Mutations in a minibinder directed at Inhibitor of KinA

The target is Inhibitor of KinA, from Bacillaceae.

Target sequence: MQKIFPLNDQSITVSFGDVIDLNINRNAQQLYRKILELNDPYIIDVVPTYTNVTVFFNHKLISYNEMEDKLKGLIEELTSQSDEVKTKIIHIPVYYDGPDLERVAQYNHITTDEVIKRHVDGQYQVYMIGFLPGFPYLGGLDEQLATPRLNQPRPKTPAGSVGIANHQTGIYSVESPGGWNIIGYTPISIFDLEKEQPFLFQAGDVLKFYEISKLQLDEGQQPEVEWLDENY

Starting binder sequence: SEKRRERQMRFLRILFAELQQPGIFELDLKILKEILDLIYKYEDKEIDLKDVIKAFKSSESLKEFLEKFKKILKKYD

Computed backbone of the complex, before any changes:
């Protein structure tokens, strides 16, 4: 089922599968949280991805085999437990005046107001933070918003652009070319290498969008964070 | 600065983890090991991450990315 493999004597990857599947992702997220809870001084960094967790460690202080044994112990706890997980909601301000808002509405036979309402009503789980940097891979888009990519991608899409492509919604972390249908803009920075916390999001976060005015966009409306109680 | 290089290393570790995901590139553990070794070899340099992002976005394989990554890193030798 899971695979554990070295790439060198300073890292271990635990893979829970080869396909995009919610149960596989939940296992990756659960292991990630258990590793963080250890506060292990020999671990340099832990990076969860959709199907994997990669652990970077100080090989001068702990051997690969010792770290592997520790990870195997944590993995066995996953298969025997249902862990309680704290989730936070990050409320993202969006000015819904993107150039493709009407295209999304027309494709789905709804009004632009209905596009906005459905997008705001959604809850979007962060499955993974990608290398385009800080780009959250989100699930939970209302199927009545699903829209094919643009036929002619834009050569420059600004950072903070909020878009829809097929069954996905997301936020552009940096200016880049892209074929996503841009429905709005957020003033927040989701990646800034100059900050102590360069990534706004982490895997396991939940995003909710809310509508703001042009003035609020220009004034740099900041996001709000809400911690959710487990089991309620 | 030290904090800048630490954030850079986090960024490069995220890159390394994403390169292992299904559907990004065909998996090649030998090339992945070489990429990781290069990340650590240059850990004390302040690399222009925009160049690394461009190399990732323009590559169609791990081998192609590795060659571009090597070229970027040679600027810091």
């Amino acid at each position: 089922m899971q695979k554990i493999f070295p790439l060198n004597d300073q890292s271990i990857t635990v893979s829970f599968g080869d396909v995009i599947d919610l149960n596989i992702n939940r296992n990756a997220q659960q292991l990630y949280r258990k590793i963080l809870e250890l506060n292990d001084p020999y671990i340099i960094d832990v990076v969860p991805t959709y199907t994997n967790v990669t652990v970077f460690f100080n090989h001068k202080l702990i051997s690969y085999n010792e770290m592997e044994d520790k990870l195997k112990g944590l993995i066995e706890e996953l298969t025997s437990q249902s862990d309680e997980v704290k989730t936070k909601i990050i409320h993202i301000p969006v000015y819904y005046d993107g150039p493709d808002l009407e295209r999304v509405a027309q494709y789905n036979h709804i009004t632009t107001d209905e596009v906005i309402k459905r997008h705001v009503d959604g809850q979007y789980q962060v499955y993974m933070i990608g290398f385009l940097p800080g780009f959250p891979y989100l699930g939970g888009l209302d199927e009545q918003l699903a829209t094919p990519r643009l036929n002619q991608p834009r050569p420059k899409t600004p950072a903070g652009s909020v878009g829809i492509a097929n069954h996905q919604t997301g936020i552009y972390s940096v200016e880049s070319p892209g074929g996503w249908n841009i429905i709005g803009y957020t003033p927040i920075s989701i990646f800034d290498l100059e900050k102590e916390q360069p990534f706004l999001f982490q895997a396991g976060d939940v995003l909710k969008f809310y509508e703001i005015s042009k003035l609020q966009l220009d004034e740099g409306q900041q996001p709000e964070v809400e911690w959710l109680d487990e089991n309620y | 600065s030290e904090k800048r290089r630490e954030r850079q290393m986090r960024f490069l570790r995220i890159l390394f983890a994403e390169l292992q995901q299904p559907g990004i590139f065909e998996l090649d553990l030998k090339i992945l090991k070489e990429i990781l070794d290069l990340i650590y070899k240059y850990e004390d340099k302040e690399i222009d991450l925009k160049d690394v992002i461009k190399a990732f976005k323009s590559s169609e394989s791990l081998k192609e990315f590795l060659e571009k990554f090597k070229k970027i890193l040679k600027k810091y030798d």

Every structure and effect described here is computed rather than measured.

The first design changes binder arginine 13 to valine and valine 52 to leucine. Predicted affinity is greatly diminished versus the starting sequence, which remains the baseline. In helix 1, Val13 still touches target Asp45 and Phe56 but cannot form the arginine's salt bridge to Asp45. In helix 3, Leu52 meets target Phe131 as valine does. The lost charge pair is the likelier cause, although neither mutation is tested alone.

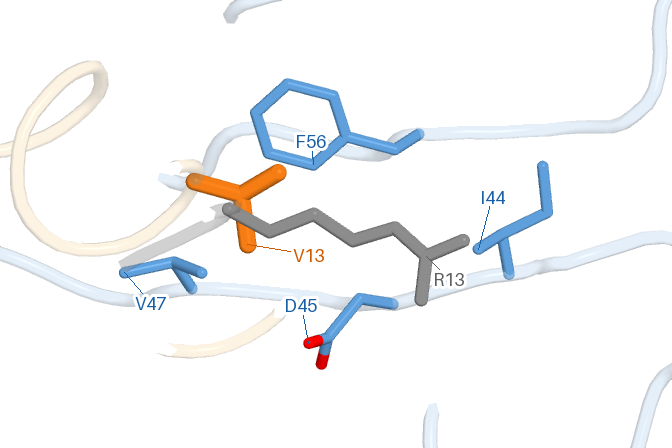
Arginine 13 to valine, with the old side chain gray, the new one orange, and target Ile44, Asp45, Val47 and Phe56 blue. Throughout, dashed lines are the polar contacts of just the one model drawn; the text counts only contacts that most of the models share.

The variant with glutamine 21 to isoleucine and lysine 57 to methionine is predicted to be a worse binder than the baseline. From a binder loop, Gln21 hydrogen bonds to target Thr49 and the backbone of Tyr50 and Thr51. Isoleucine keeps the nonpolar contacts but has no amide to make these bonds. Met57 in helix 3 preserves the contact with target Leu132, so suspicion falls mainly on position 21. Neither mutation is kept.

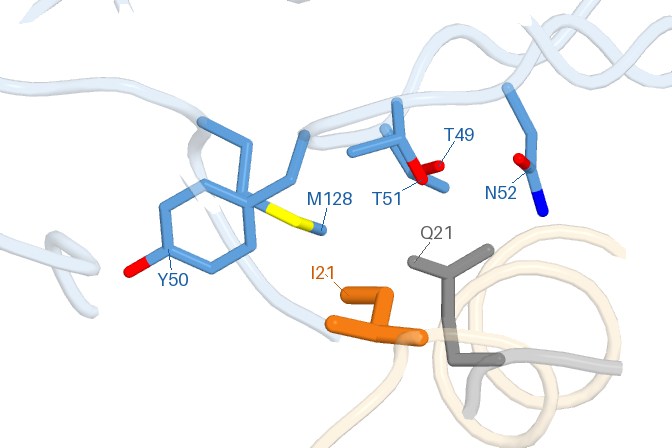
Glutamine 21 to isoleucine, beside target Thr49, Tyr50, Thr51 and Met128.

For phenylalanine 11 to leucine with leucine 29 to lysine, the prediction is, in a word, better. Leu11 in helix 1 keeps target Pro133 and Phe191 as neighbors and adds Phe199, while Lys29 in helix 2 lies along target Leu7 as well as Phe5. Leucine may fit the hydrophobic patch more easily than a rigid ring, and lysine's long stem can also make nonpolar contacts. Either could contribute, and the pair forms the new baseline.

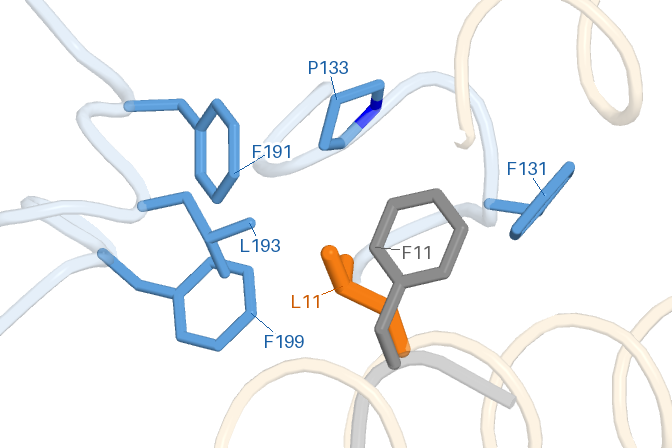
Phenylalanine 11 to leucine, among target Phe131, Pro133, Phe191, Leu193 and Phe199.

Glutamate 18 to tyrosine is a predicted loss for binding. In helix 1, Glu18 touches target Met128 and accepts hydrogen bonds from Tyr137 and the backbone of Phe131. Tyrosine rests against target Met128, Gly130 and Phe131 without making those bonds. This suggests that the site needs a well-placed acceptor more than added bulk, and glutamate stays.

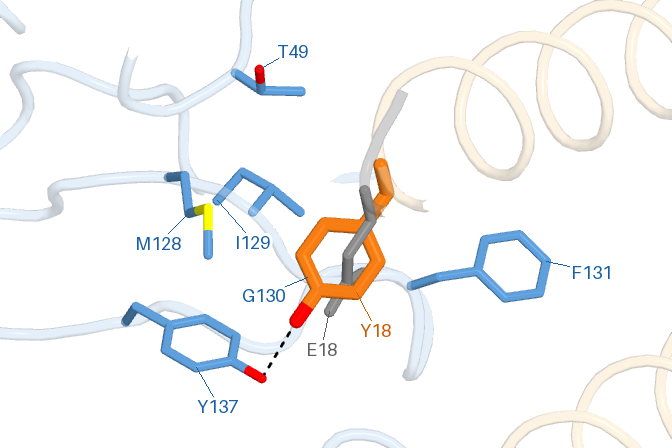
Glutamate 18 to tyrosine, near target Met128, Gly130, Phe131 and Tyr137.

Carrying isoleucine 14 to alanine and glutamine 21 to leucine, the modelled complex appears far less stable than the baseline. Ile14 in helix 1 sits against target Val47 and Gly130, whereas alanine only grazes Val47 and Phe131. Leu21 finds nonpolar contacts with target Thr49, Met128 and Phe135 but forfeits the glutamine's hydrogen bonds. Lost packing and lost polar anchoring probably both contribute, and the pair is discarded.

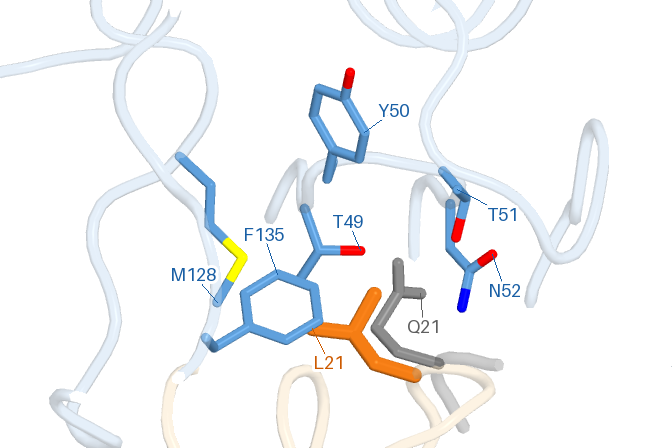
Glutamine 21 to leucine, with target Thr49, Tyr50, Thr51, Met128 and Phe135.

With glutamate 18 to tyrosine and proline 22 to lysine, predicted affinity falls far below that of the baseline. Tyr18 here contacts target Thr49, Ile129 and Phe199, again without the glutamate's hydrogen bonds. Pro22 in the loop nestles against target Asp18, Val19 and Thr51, but lysine finds no lasting partner. The drop exceeds that for tyrosine alone, suggesting that proline's contacts or rigidity matter. Both mutations are dropped.

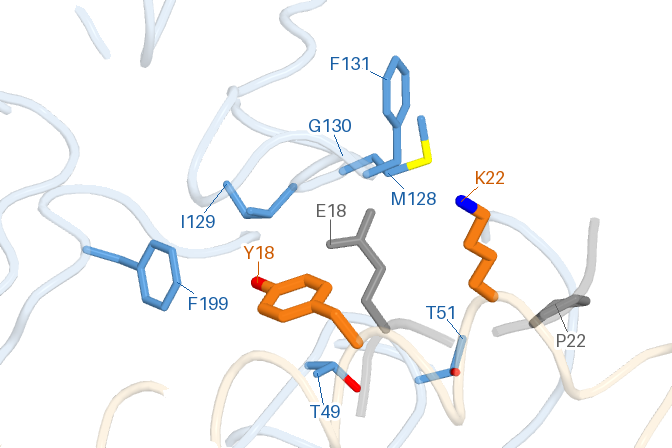
Glutamate 18 to tyrosine and proline 22 to lysine, with target Thr49, Thr51, Ile129 and Phe199.

The variant combining glutamate 18 to tyrosine with phenylalanine 56 to methionine looks, as modelled, like a worse binder than the baseline. Met56 in helix 3 maintains the ring's contact with target Phe131, while Tyr18 again gives up the bonds to target Phe131 and Tyr137. The outcome resembles that of tyrosine alone, so position 18 may account for it. The baseline stands.

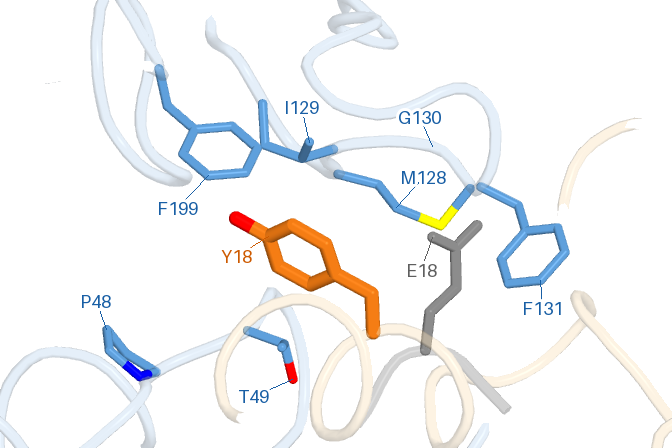
Glutamate 18 to tyrosine, alongside target Thr49, Met128, Ile129, Phe131 and Phe199.

Summed up in a word, phenylalanine 16 to leucine is better for predicted binding. In helix 1, Phe16 touches target Leu7, Thr54 and Phe56, and leucine retains Leu7 and Phe56. Contacts shift elsewhere along the helix: binder Leu11 trades target Pro133 for Pro198, and binder Ile14 trades target Gly130 for Phe131. The local contacts do not explain the gain, though a smaller side chain may let the helix settle differently. Leu16 joins the baseline.

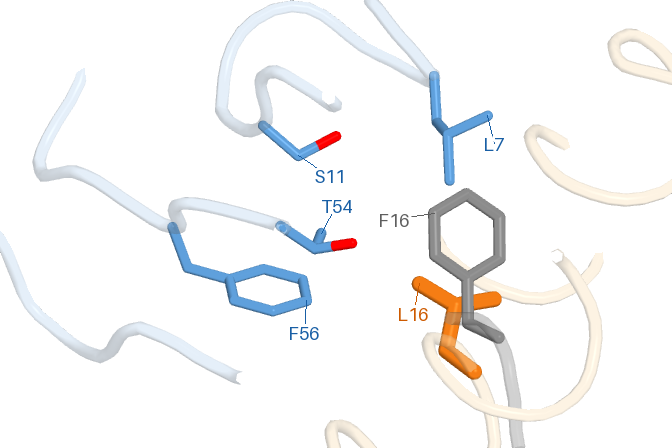
Phenylalanine 16 to leucine, near target Leu7, Ser11, Thr54 and Phe56.

Phenylalanine 56 to tyrosine with lysine 57 to isoleucine is predicted to be binding-neutral. Tyr56 keeps the contact with target Phe131 but loses Leu132. Lys57 in this baseline hydrogen bonds to the target Phe131 backbone and reaches Val174 and Ser176, whereas isoleucine merely brushes the surface. These helix 3 contacts seem dispensable, and with no gain the baseline is unchanged.

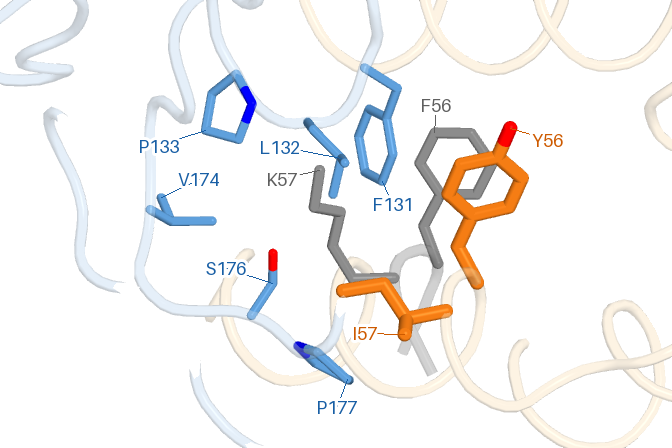
Phenylalanine 56 to tyrosine and lysine 57 to isoleucine, with target Phe131, Leu132, Val174 and Ser176.

Carrying lysine 57 to alanine, the modelled complex appears about as stable as the baseline. Shortening the side chain removes its hydrogen bond to target Phe131 and leaves only glancing contacts with Leu132, Val174, Ser176 and Pro177. A bond from a flexible lysine may offer little advantage over bonding to water. The mutation is not adopted.

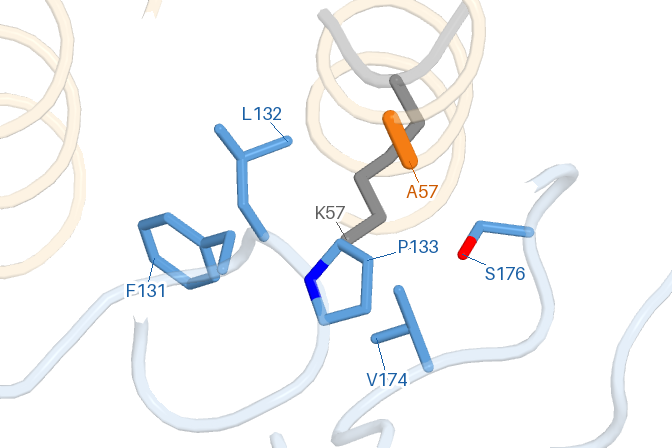
Lysine 57 to alanine, beside target Phe131, Leu132, Val174 and Ser176.

With leucine 32 to glutamate, predicted affinity is diminished versus the baseline. Either side chain reaches target Leu7 from helix 2, but in the variant binder Leu16 loses target Leu7 and Phe56, and binder Ala17 loses target Val47. A carboxylate probably unsettles this hydrophobic cluster, and a new salt bridge from binder Lys3 to target Glu196 does not compensate. Leucine stays.

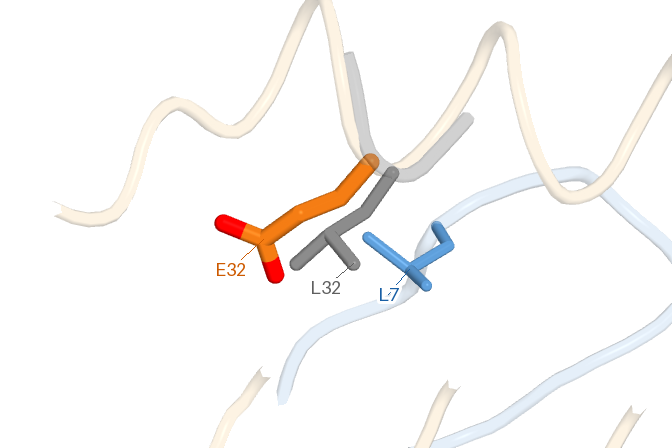
Leucine 32 to glutamate, next to target Leu7.

For tyrosine 40 to leucine, the one-word prediction is neutral. Tyr40 in helix 2 only skims target Asn8, Gln10 and Phe56, and leucine is similarly loose against Asn8 and Gln10. The position appears to lie at the rim of the interface, where neither side chain contributes much. The baseline keeps tyrosine.

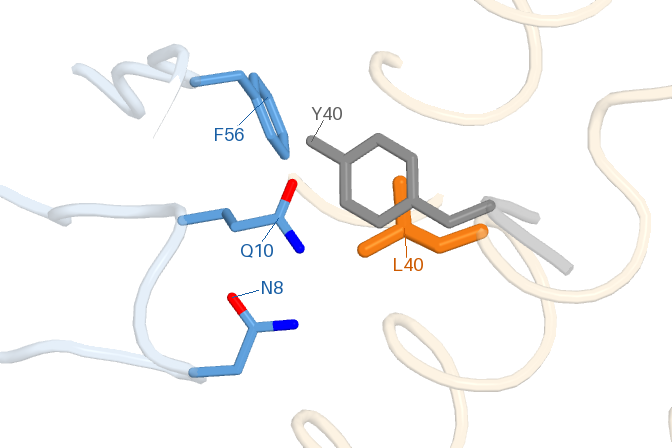
Tyrosine 40 to leucine, near target Asn8, Gln10 and Phe56.

Leucine 11 to glutamate with isoleucine 14 to arginine is a loss for predicted binding. Leu11 contacts target Pro198 and Phe199, while glutamate manages only a faint contact with Phe131. Ile14 contacts target Val47, Phe131 and Phe199, of which arginine keeps just Val47. Charged groups likely suit this nonpolar surface poorly, although the design does not separate their effects. Neither is carried forward.

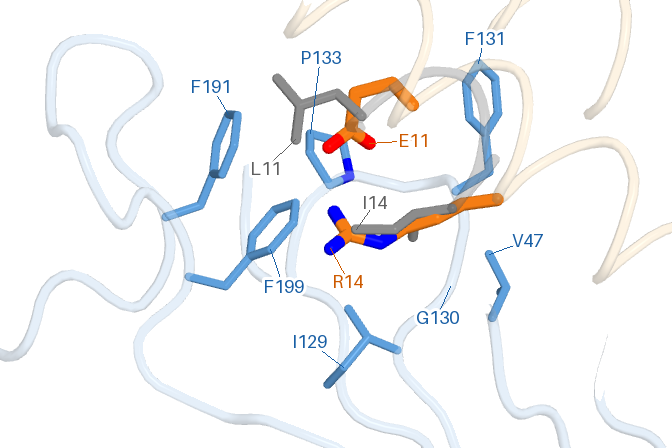
Leucine 11 to glutamate and isoleucine 14 to arginine, with target Val47, Phe131, Phe191 and Phe199.

The leucine 11 to phenylalanine variant is expected to bind worse than the baseline. The restored ring meets target Phe131, Phe191 and Leu193 in place of Pro198 and Phe199. Binder Glu18 also loses a hydrogen bond to the target Leu132 backbone, and binder Ile53 parts from target Leu193, so the ring may displace its neighbors. This reversal isolates position 11 and supports a role for leucine in the earlier paired gain. Leu11 remains.

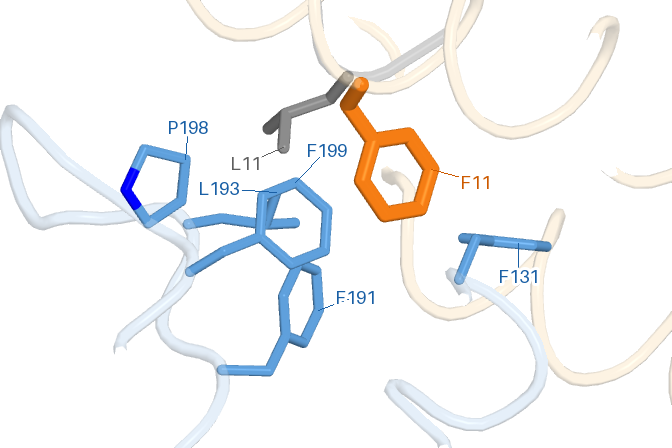
Leucine 11 to phenylalanine, among target Phe131, Phe191, Leu193, Pro198 and Phe199.

With leucine 11 to isoleucine, the computed complex appears roughly as stable as the baseline. Isoleucine keeps target Pro198 and exchanges Phe199 for Phe131, Phe191 and Leu193. Phenylalanine reaches much the same residues yet fares worse, so a medium-sized aliphatic shape seems to matter more than the exact partners. Leucine is retained.

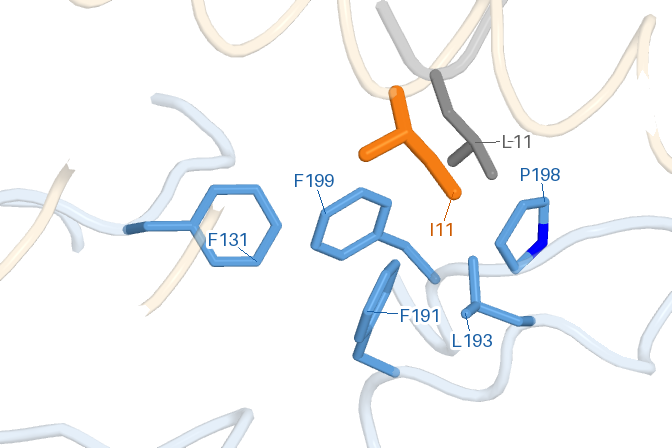
Leucine 11 to isoleucine, among target Phe131, Phe191, Leu193, Pro198 and Phe199.

With arginine 7 to isoleucine, predicted affinity is improved over the baseline. Arg7 in helix 1 touches target Leu193 and hydrogen bonds to the backbone of Leu193 and Lys195. Isoleucine gives up those bonds and settles against target Phe191, Leu193 and Pro198, while binder Lys3 picks up a bond to the target Lys195 backbone. The gain plausibly comes from covering hydrophobic surface while a neighbor takes over the polar role. Ile7 enters the baseline.

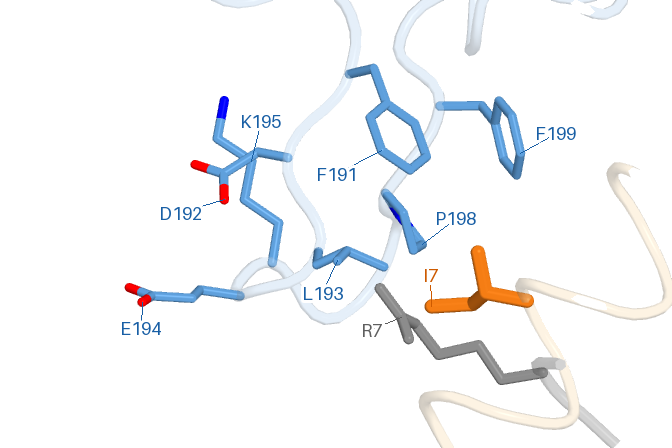
Arginine 7 to isoleucine, beside target Phe191, Leu193, Lys195 and Pro198.

The lysine 57 to arginine variant is predicted to bind neither better nor worse than the baseline. Lys57 now makes only marginal contact with target Leu132 and Pro177, and arginine lies more firmly against Leu132. As with alanine, the result suggests that this side chain has little influence, and lysine stays.

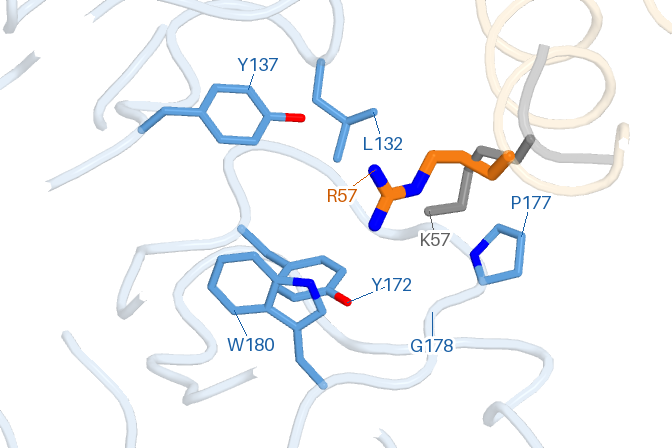
Lysine 57 to arginine, near target Leu132, Tyr137, Pro177 and Trp180.

Isoleucine 53 to leucine is, in a word, neutral for predicted binding. Both isomers contact target Phe131 and Leu132 from helix 3, and their similar size and hydrophobicity probably make them interchangeable. Packing lapses between binder Glu18 and target Tyr137, and between binder Phe56 and target Phe131, without evident cost. The baseline keeps isoleucine.

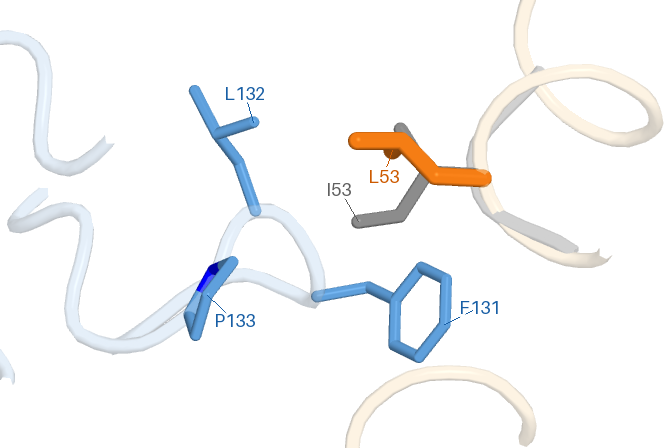
Isoleucine 53 to leucine, with target Phe131, Leu132 and Pro133.

The best design overall carries arginine 7 to isoleucine, phenylalanine 11 to leucine, phenylalanine 16 to leucine and leucine 29 to lysine. It is predicted to bind far better than the starting design, and its interface is modelled with confidence.

Final binder sequence: SEKRREIQMRLLRILLAELQQPGIFELDKKILKEILDLIYKYEDKEIDLKDVIKAFKSSESLKEFLEKFKKILKKYD

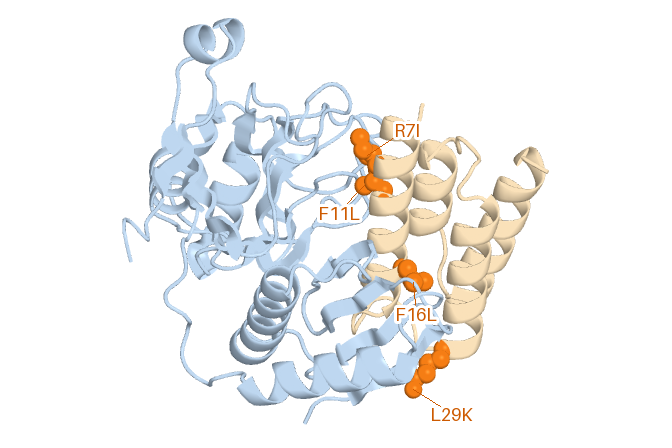
The whole final complex, with the target pale blue, the binder pale orange and side chains that differ from the start as orange spheres.

The predictions favor a binder whose interface rests on helix 1 and the following loop, with medium-sized aliphatic side chains facing the target's hydrophobic patches. Binder Ile7 covers target Phe191, Leu193 and Pro198, leucine or isoleucine at position 11 lies near target Phe131, and Ile14 meets target Val47. Binder Leu16 and, from helix 2, Leu32 gather around target Leu7.

They also favor keeping the polar anchors: binder Arg13 paired with target Asp45, Glu18 bonded to target Tyr137 and the Phe131 backbone, and Gln21 bonded to the target stretch from Thr49 to Thr51, with binder Pro22 beside it. The evidence for positions 13, 14, 21 and 22 comes from paired mutations and is less direct.

The predictions disfavor phenylalanine at binder positions 11 and 16, charge at position 32 or at 11 and 14 together, and trading the anchors' polar bonds for nonpolar contact. Binder positions 40, 53 and 57 tolerate the single mutations tried there but offer no predicted gain.